Scientist: What surface does the binder cover on this target, the KEOPS complex Pcc1-like subunit from Haloferacales?

Colleague: It lies along an exposed strand and reaches onto a neighboring helix and loops, a mix of hydrophobic and charged patches. The structures and outcomes here all come from computation, with nothing measured.

Scientist: The target sequence is MAVHPCHRATDVALRLAVPRDAAGDLHAGIRATIAGRDGVDVETVDVVALRPRLNDLTVTVDASIRLAPGVEVDDLSETVGIHEARPR

The starting 64-residue minibinder is PPKVPFDWSKFPLDIFIEVEDGYVTAKAGDVTVTVKVGDGPEDKYNAIARAAIEINEKIKAAAQ

What happens with p.Ile17Lys in the binder's first strand, plus p.Tyr45Leu and p.Ile48Leu in its helix?

Colleague: The calculation strongly disfavors that mutant. Originally, Ile17 packs against target Leu50 and pairs with its backbone, while Tyr45 and Ile48 cover target Leu26 and Val47. With all three changed, no reliable binding arrangement emerges, and the blame can't be divided.

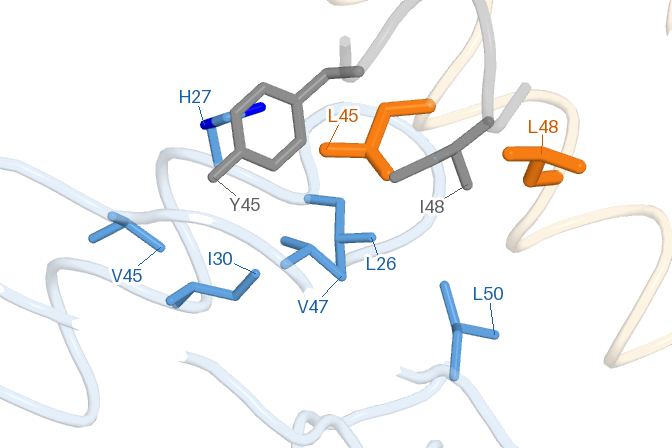
Binder mutations p.Tyr45Leu and p.Ile48Leu are shown near target Leu26, His27 and Val47, with old side chains gray, new ones orange and target residues blue. In every panel, a dashed line is a polar contact in that particular model; a bond that most other predictions lack is treated as absent in the text.

Scientist: And p.Pro12Thr in the long loop, p.Phe16Tyr in the strand and p.Glu42Leu in the helix?

Colleague: Binding is much less likely, by the model. In the incumbent, our best design so far, Pro12 grazes target Pro52, Phe16 rests on target Ala49 and Arg51, and Glu42 hydrogen-bonds to target His27. Leucine cannot make that bond, but the mutant's placement is too uncertain to identify a cause.

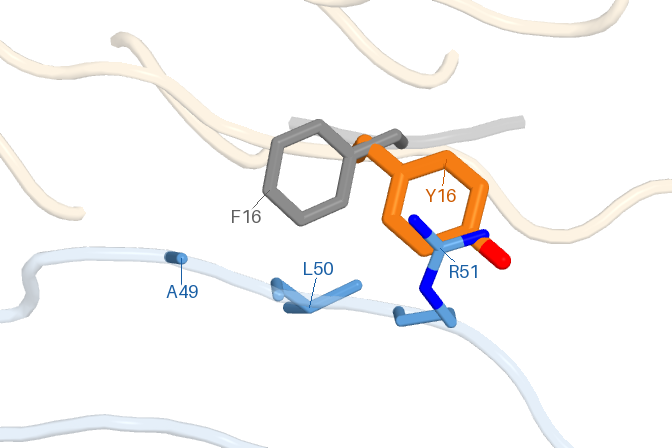
The p.Phe16Tyr mutant is laid onto the earlier design's pose beside target Ala49, Leu50 and Arg51.

Scientist: What about p.Tyr45Asn alone?

Colleague: A far weaker binder is expected. Tyrosine spans target Leu26, His27 and Val47. Asparagine reaches only His27, hydrogen-bonding to it while binder Glu42 loses its own bond there. A small polar group apparently cannot replace the ring's hydrophobic coverage.

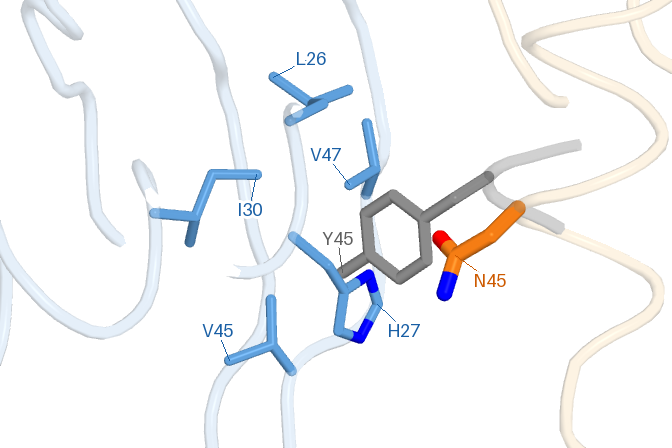
Binder p.Tyr45Asn appears with target Leu26, His27 and Val47.

Scientist: Suppose p.Tyr45Asn comes with p.Phe11Ser in the loop and p.Val19Ile in the strand?

Colleague: That mutant is disfavored by the calculation. Ser11 keeps the backbone bond to target Arg20 and contact with Pro52, but loses target Leu50. Ile19, like valine, packs on target Val47 and Val48 and pairs with the latter's backbone. Asn45 hardly reaches target His27. The contacts don't explain why the setback is milder than with asparagine alone.

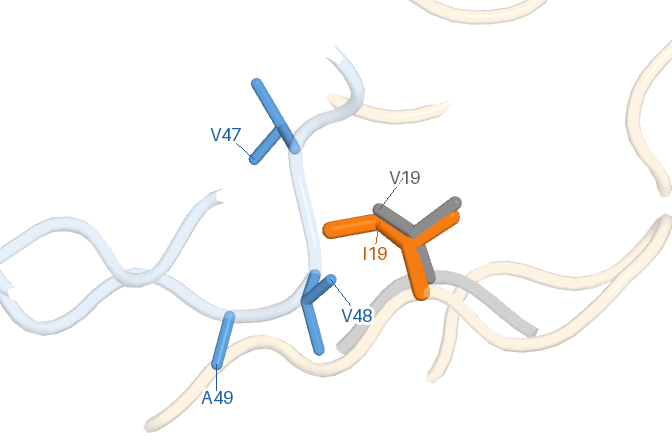
Binder p.Val19Ile sits beside target Val47, Val48 and Ala49.

Scientist: How about the loop mutations p.Trp8Asp and p.Ile15Val, with p.Tyr45Leu?

Colleague: The model makes binding far less likely and finds no dependable pose. Trp8 normally lies against target Leu26, Leu50 and Leu57, whereas Ile15 only skims the target. A charged aspartate plausibly suits those leucines poorly, though Tyr45's ring disappears too.

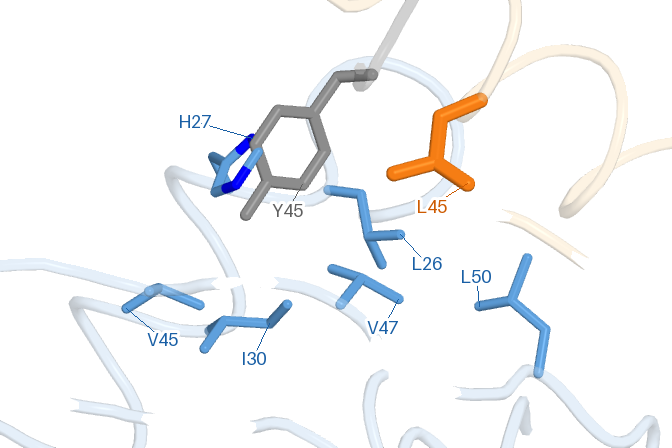
Binder p.Tyr45Leu is drawn with target Leu26, His27 and Val47.

Scientist: What does p.Ile17Arg do by itself?

Colleague: It is heavily disfavored by the calculation. Isoleucine pairs with and packs against target Leu50, but with arginine the complex has no trustworthy arrangement. I infer that a compact hydrocarbon fits here better than a long, charged chain.

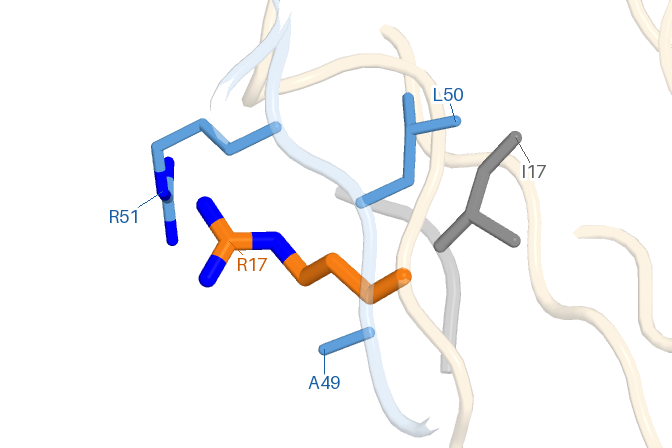
The p.Ile17Arg mutant is superimposed on the earlier design's pose near target Ala49, Leu50 and Arg51.

Scientist: And p.Pro12His, p.Phe16Leu and p.Tyr45Asn together?

Colleague: We expect a weaker binder. His12 brushes target Arg20 instead of Pro52, Leu16 keeps target Arg51 but loses Ala49, and Asn45 holds only target His27. Binder Leu13 and Val19 also shed contacts, so the packing seems to thin in several places.

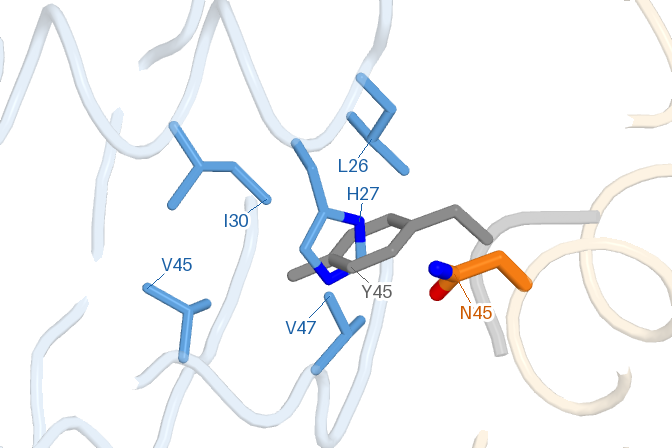
Target Leu26, His27 and Val47 are shown around binder p.Tyr45Asn.

Scientist: What about p.Phe11Leu on its own?

Colleague: The calculation favors it, and it becomes the incumbent. Leucine keeps the backbone bond to target Arg20 and the packing on Pro52. It gives up target Leu50, and binder Ser9 loses its backbone bond to Arg20, so the contacts don't explain the gain. A smaller hydrophobic side chain may simply fit the loop better.

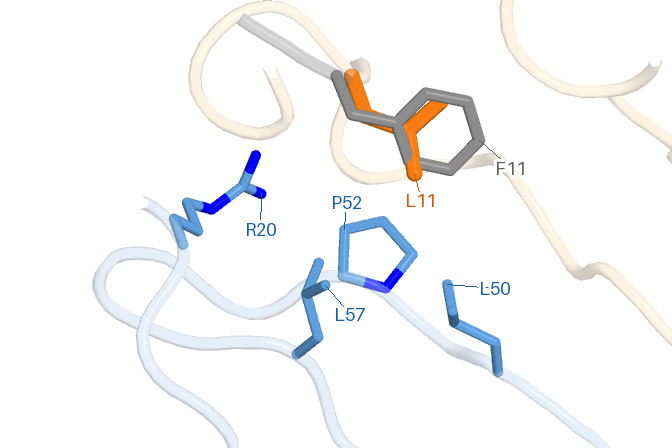
Binder p.Phe11Leu is shown among target Arg20, Leu50, Pro52 and Leu57.

Scientist: Building on that, what of p.Ser9Ala in the loop, with p.Pro41Arg and p.Lys44Arg in the helix?

Colleague: This mutant is more likely to bind, by the model, and all three mutations carry forward. Ala9 restores the backbone bond to target Arg20. Where proline made no lasting contact, Arg41 forms a salt bridge with target Asp46, while Arg44 largely gives up the one lysine had. Binder Tyr45 adds a hydrogen bond to the backbone of target Val45. Any of these gains could contribute.

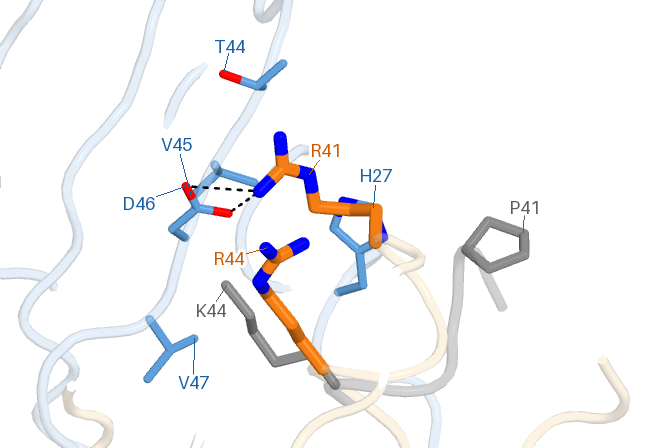
Binder p.Pro41Arg and p.Lys44Arg appear near target Thr44, Val45 and Asp46.

Scientist: How do the strand mutations p.Phe16Val and p.Glu18Ile fare with p.Tyr45Ser?

Colleague: Binding is expected to be weaker. Val16 keeps target Arg51 but loses Ala49, and position 18 remains marginal. Ser45 trades the ring's packing and its bond to target Val45 for a hydrogen bond to target His27. Arg41's salt bridge also goes. Lost hydrophobic coverage is again a plausible cause.

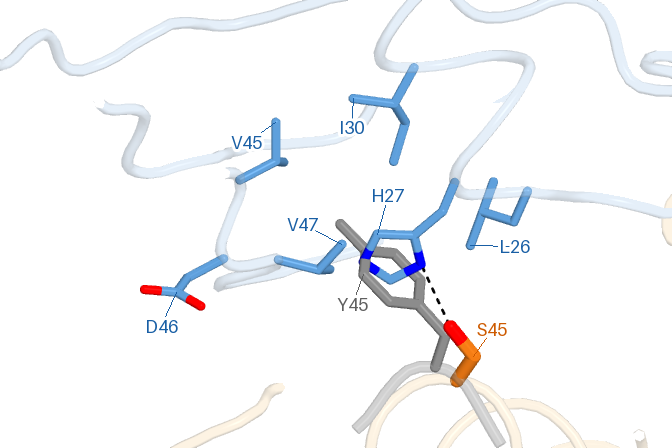
Binder p.Tyr45Ser is drawn against target Leu26, His27, Val45 and Val47.

Scientist: And p.Ala9Gln, p.Leu11Tyr and p.Arg41Thr?

Colleague: The model rates that combination less likely to bind. Gln9 packs on target Arg20 and Asp21, but neither it nor Tyr11 keeps a backbone bond to Arg20. Tyr11 also leaves target Pro52, and short, neutral Thr41 loses target Asp46. Both the loop and the helix seem to lose anchors.

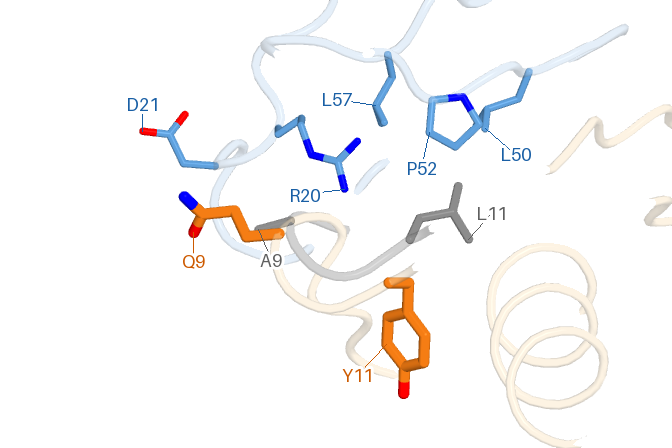
Binder p.Leu11Tyr and p.Ala9Gln are shown with target Arg20, Asp21 and Pro52.

Scientist: What comes of p.Leu13Glu in the loop with p.Ile17His?

Colleague: A much weaker binder is predicted. Glu13 leaves target Pro52, stays on Arg53 and gains a hydrogen bond to the backbone of target Leu54. His17 preserves the contacts with target Leu50, but binder Phe16 and Val19 lose packing on target Ala49 and Val47. Polar replacements may fit these hydrophobic spots poorly even while touching them.

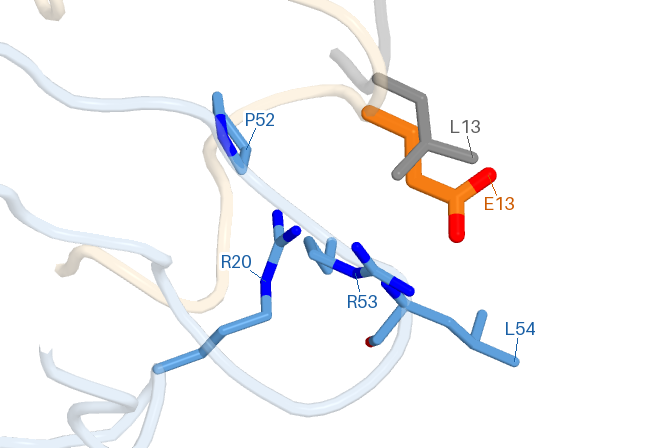
Binder p.Leu13Glu lies near target Pro52, Arg53 and Leu54.

Scientist: What about p.Leu11Gly, p.Glu42Ser and p.Tyr45Trp?

Colleague: They are sharply disfavored by the calculation, which yields no convincing complex. Glycine removes the side chain that rests on target Pro52, serine shortens the partner of target His27, and tryptophan lacks tyrosine's hydroxyl. Its greater bulk might matter, but this mutant can't isolate that.

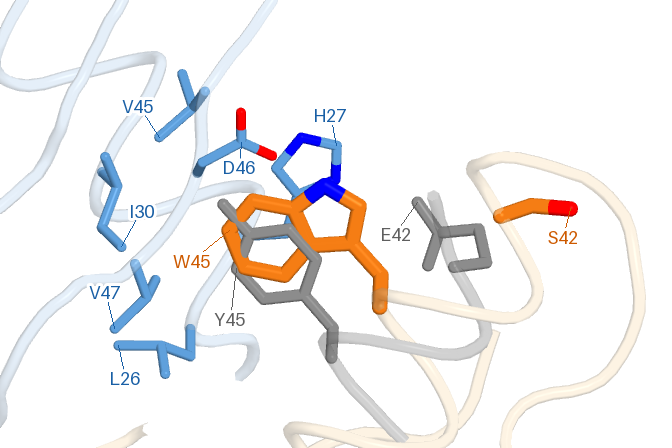
Binder p.Tyr45Trp and p.Glu42Ser are drawn beside target Leu26, His27 and Val47.

Scientist: And p.Ile17Thr with p.Tyr45Arg?

Colleague: By the model, binding becomes far less likely, with no settled pose. The incumbent's contacts with target Leu50, Leu26 and Val47 are hydrophobic, and these mutations would bring a hydroxyl and a charge to them, probably a poor match.

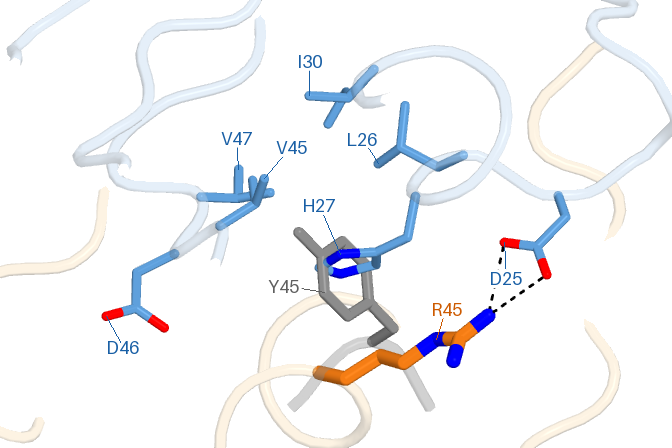
Binder p.Tyr45Arg appears with target Leu26, His27 and Val47.

Scientist: How does p.Trp8Phe do with p.Ile48Arg?

Colleague: Expect a far weaker binder. Phenylalanine offers the target's three leucines a smaller ring, and arginine puts a charge where isoleucine meets target Val47. Either could hurt, but the mutant can't be placed reliably.

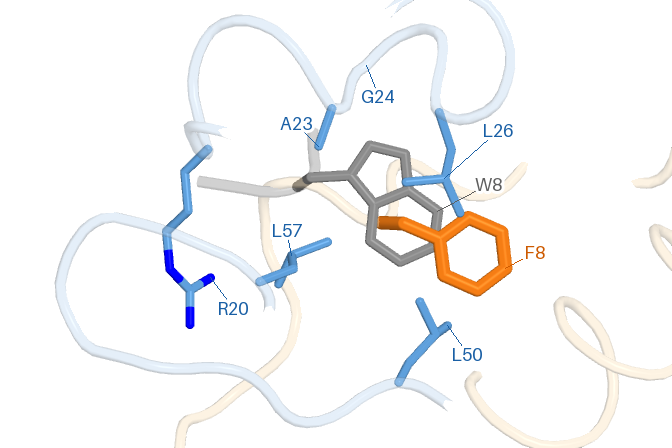
Binder p.Trp8Phe is shown among target Leu26, Leu50 and Leu57.

Scientist: What of p.Leu11Asn, p.Glu18Met and p.Glu42His?

Colleague: The calculation strongly disfavors them and gives no credible binding arrangement. In the incumbent, Leu11 covers target Pro52, Glu18 skims target Val48 and Ala49, and Glu42 bonds to target His27. Polar asparagine may suit the proline poorly, although the effects are inseparable.

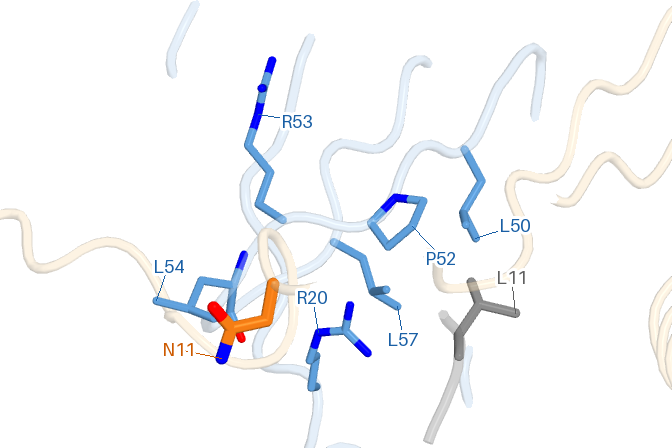
The p.Leu11Asn mutant is overlaid on the earlier design's pose near target Arg20, Leu50 and Pro52.

Scientist: And p.Glu20Lys at the strand's end, with p.Asp21Pro in the following loop?

Colleague: That is expected to be a stronger binder, and it becomes the incumbent. Neither position holds the target before or after. Binder Ile15 gains packing on target Pro52, but it does so in some disfavored mutants too, so contacts explain little. Proline might stiffen the turn, or shedding negative charge might suit this acidic target.

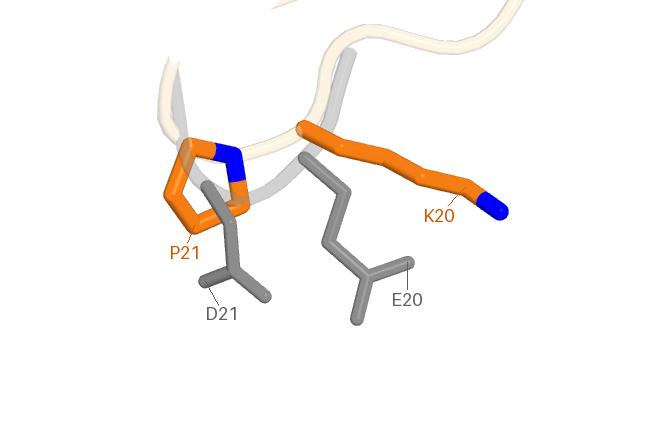
Binder p.Glu20Lys and p.Asp21Pro are shown with no target residue close enough to draw.

Scientist: What about p.Pro12Lys, p.Glu18Ala and, just before the helix, p.Gly40Ser?

Colleague: The calculation favors this mutant, so all three are kept. Like their predecessors, Lys12 only grazes target Pro52, Ala18 skims target Val48 and Ala49, and Ser40 makes no lasting contact. Binder Glu42 even loses its bond to target His27. The contacts offer no explanation, though the net charge again shifts in the positive direction.

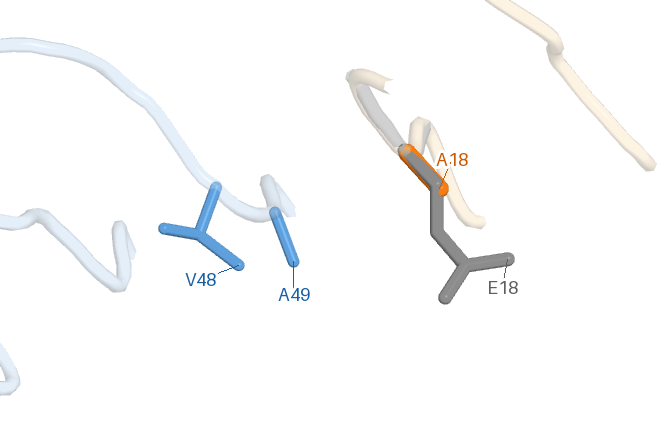
Binder p.Glu18Ala sits next to target Val48 and Ala49.

Scientist: Which design comes out best overall?

Colleague: That one, which is far more likely to bind than the starting design, by the model, and has a confidently predicted interface. It carries p.Ser9Ala, p.Phe11Leu, p.Pro12Lys, p.Glu18Ala, p.Glu20Lys, p.Asp21Pro, p.Gly40Ser, p.Pro41Arg and p.Lys44Arg.

Its sequence is PPKVPFDWAKLKLDIFIAVKPGYVTAKAGDVTVTVKVGDSREDRYNAIARAAIEINEKIKAAAQ

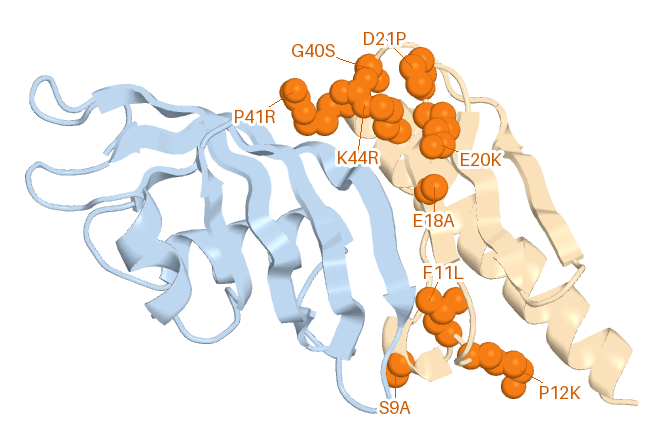
The whole final complex shows the target in pale blue, the binder in pale orange and side chains that differ from the start as orange spheres.

Scientist: So what does this target want from a binder?

Colleague: The predictions favor a strand that pairs with target Val48 and Leu50 through hydrophobic binder residues Val19 and Ile17, with Phe16 lying over target Ala49 and Arg51. They favor binder Trp8 against the target's leucines, leucine at binder position 11 beside target Pro52, and Tyr45 and Ile48 over target Val47, the tyrosine also covering Leu26 and His27. Around that core, the best design has salt bridges from binder Lys3 to target Asp25, and from both Arg41 and Arg44 to target Asp46.

The clearest things to avoid are arginine at binder position 17 and asparagine at 45, each strongly disfavored alone. Every mutant replacing Trp8, Ile17, Tyr45 or Ile48 fares worse, though mostly alongside other mutations. The model favors preserving that hydrophobic core and refining the loops and rim around it.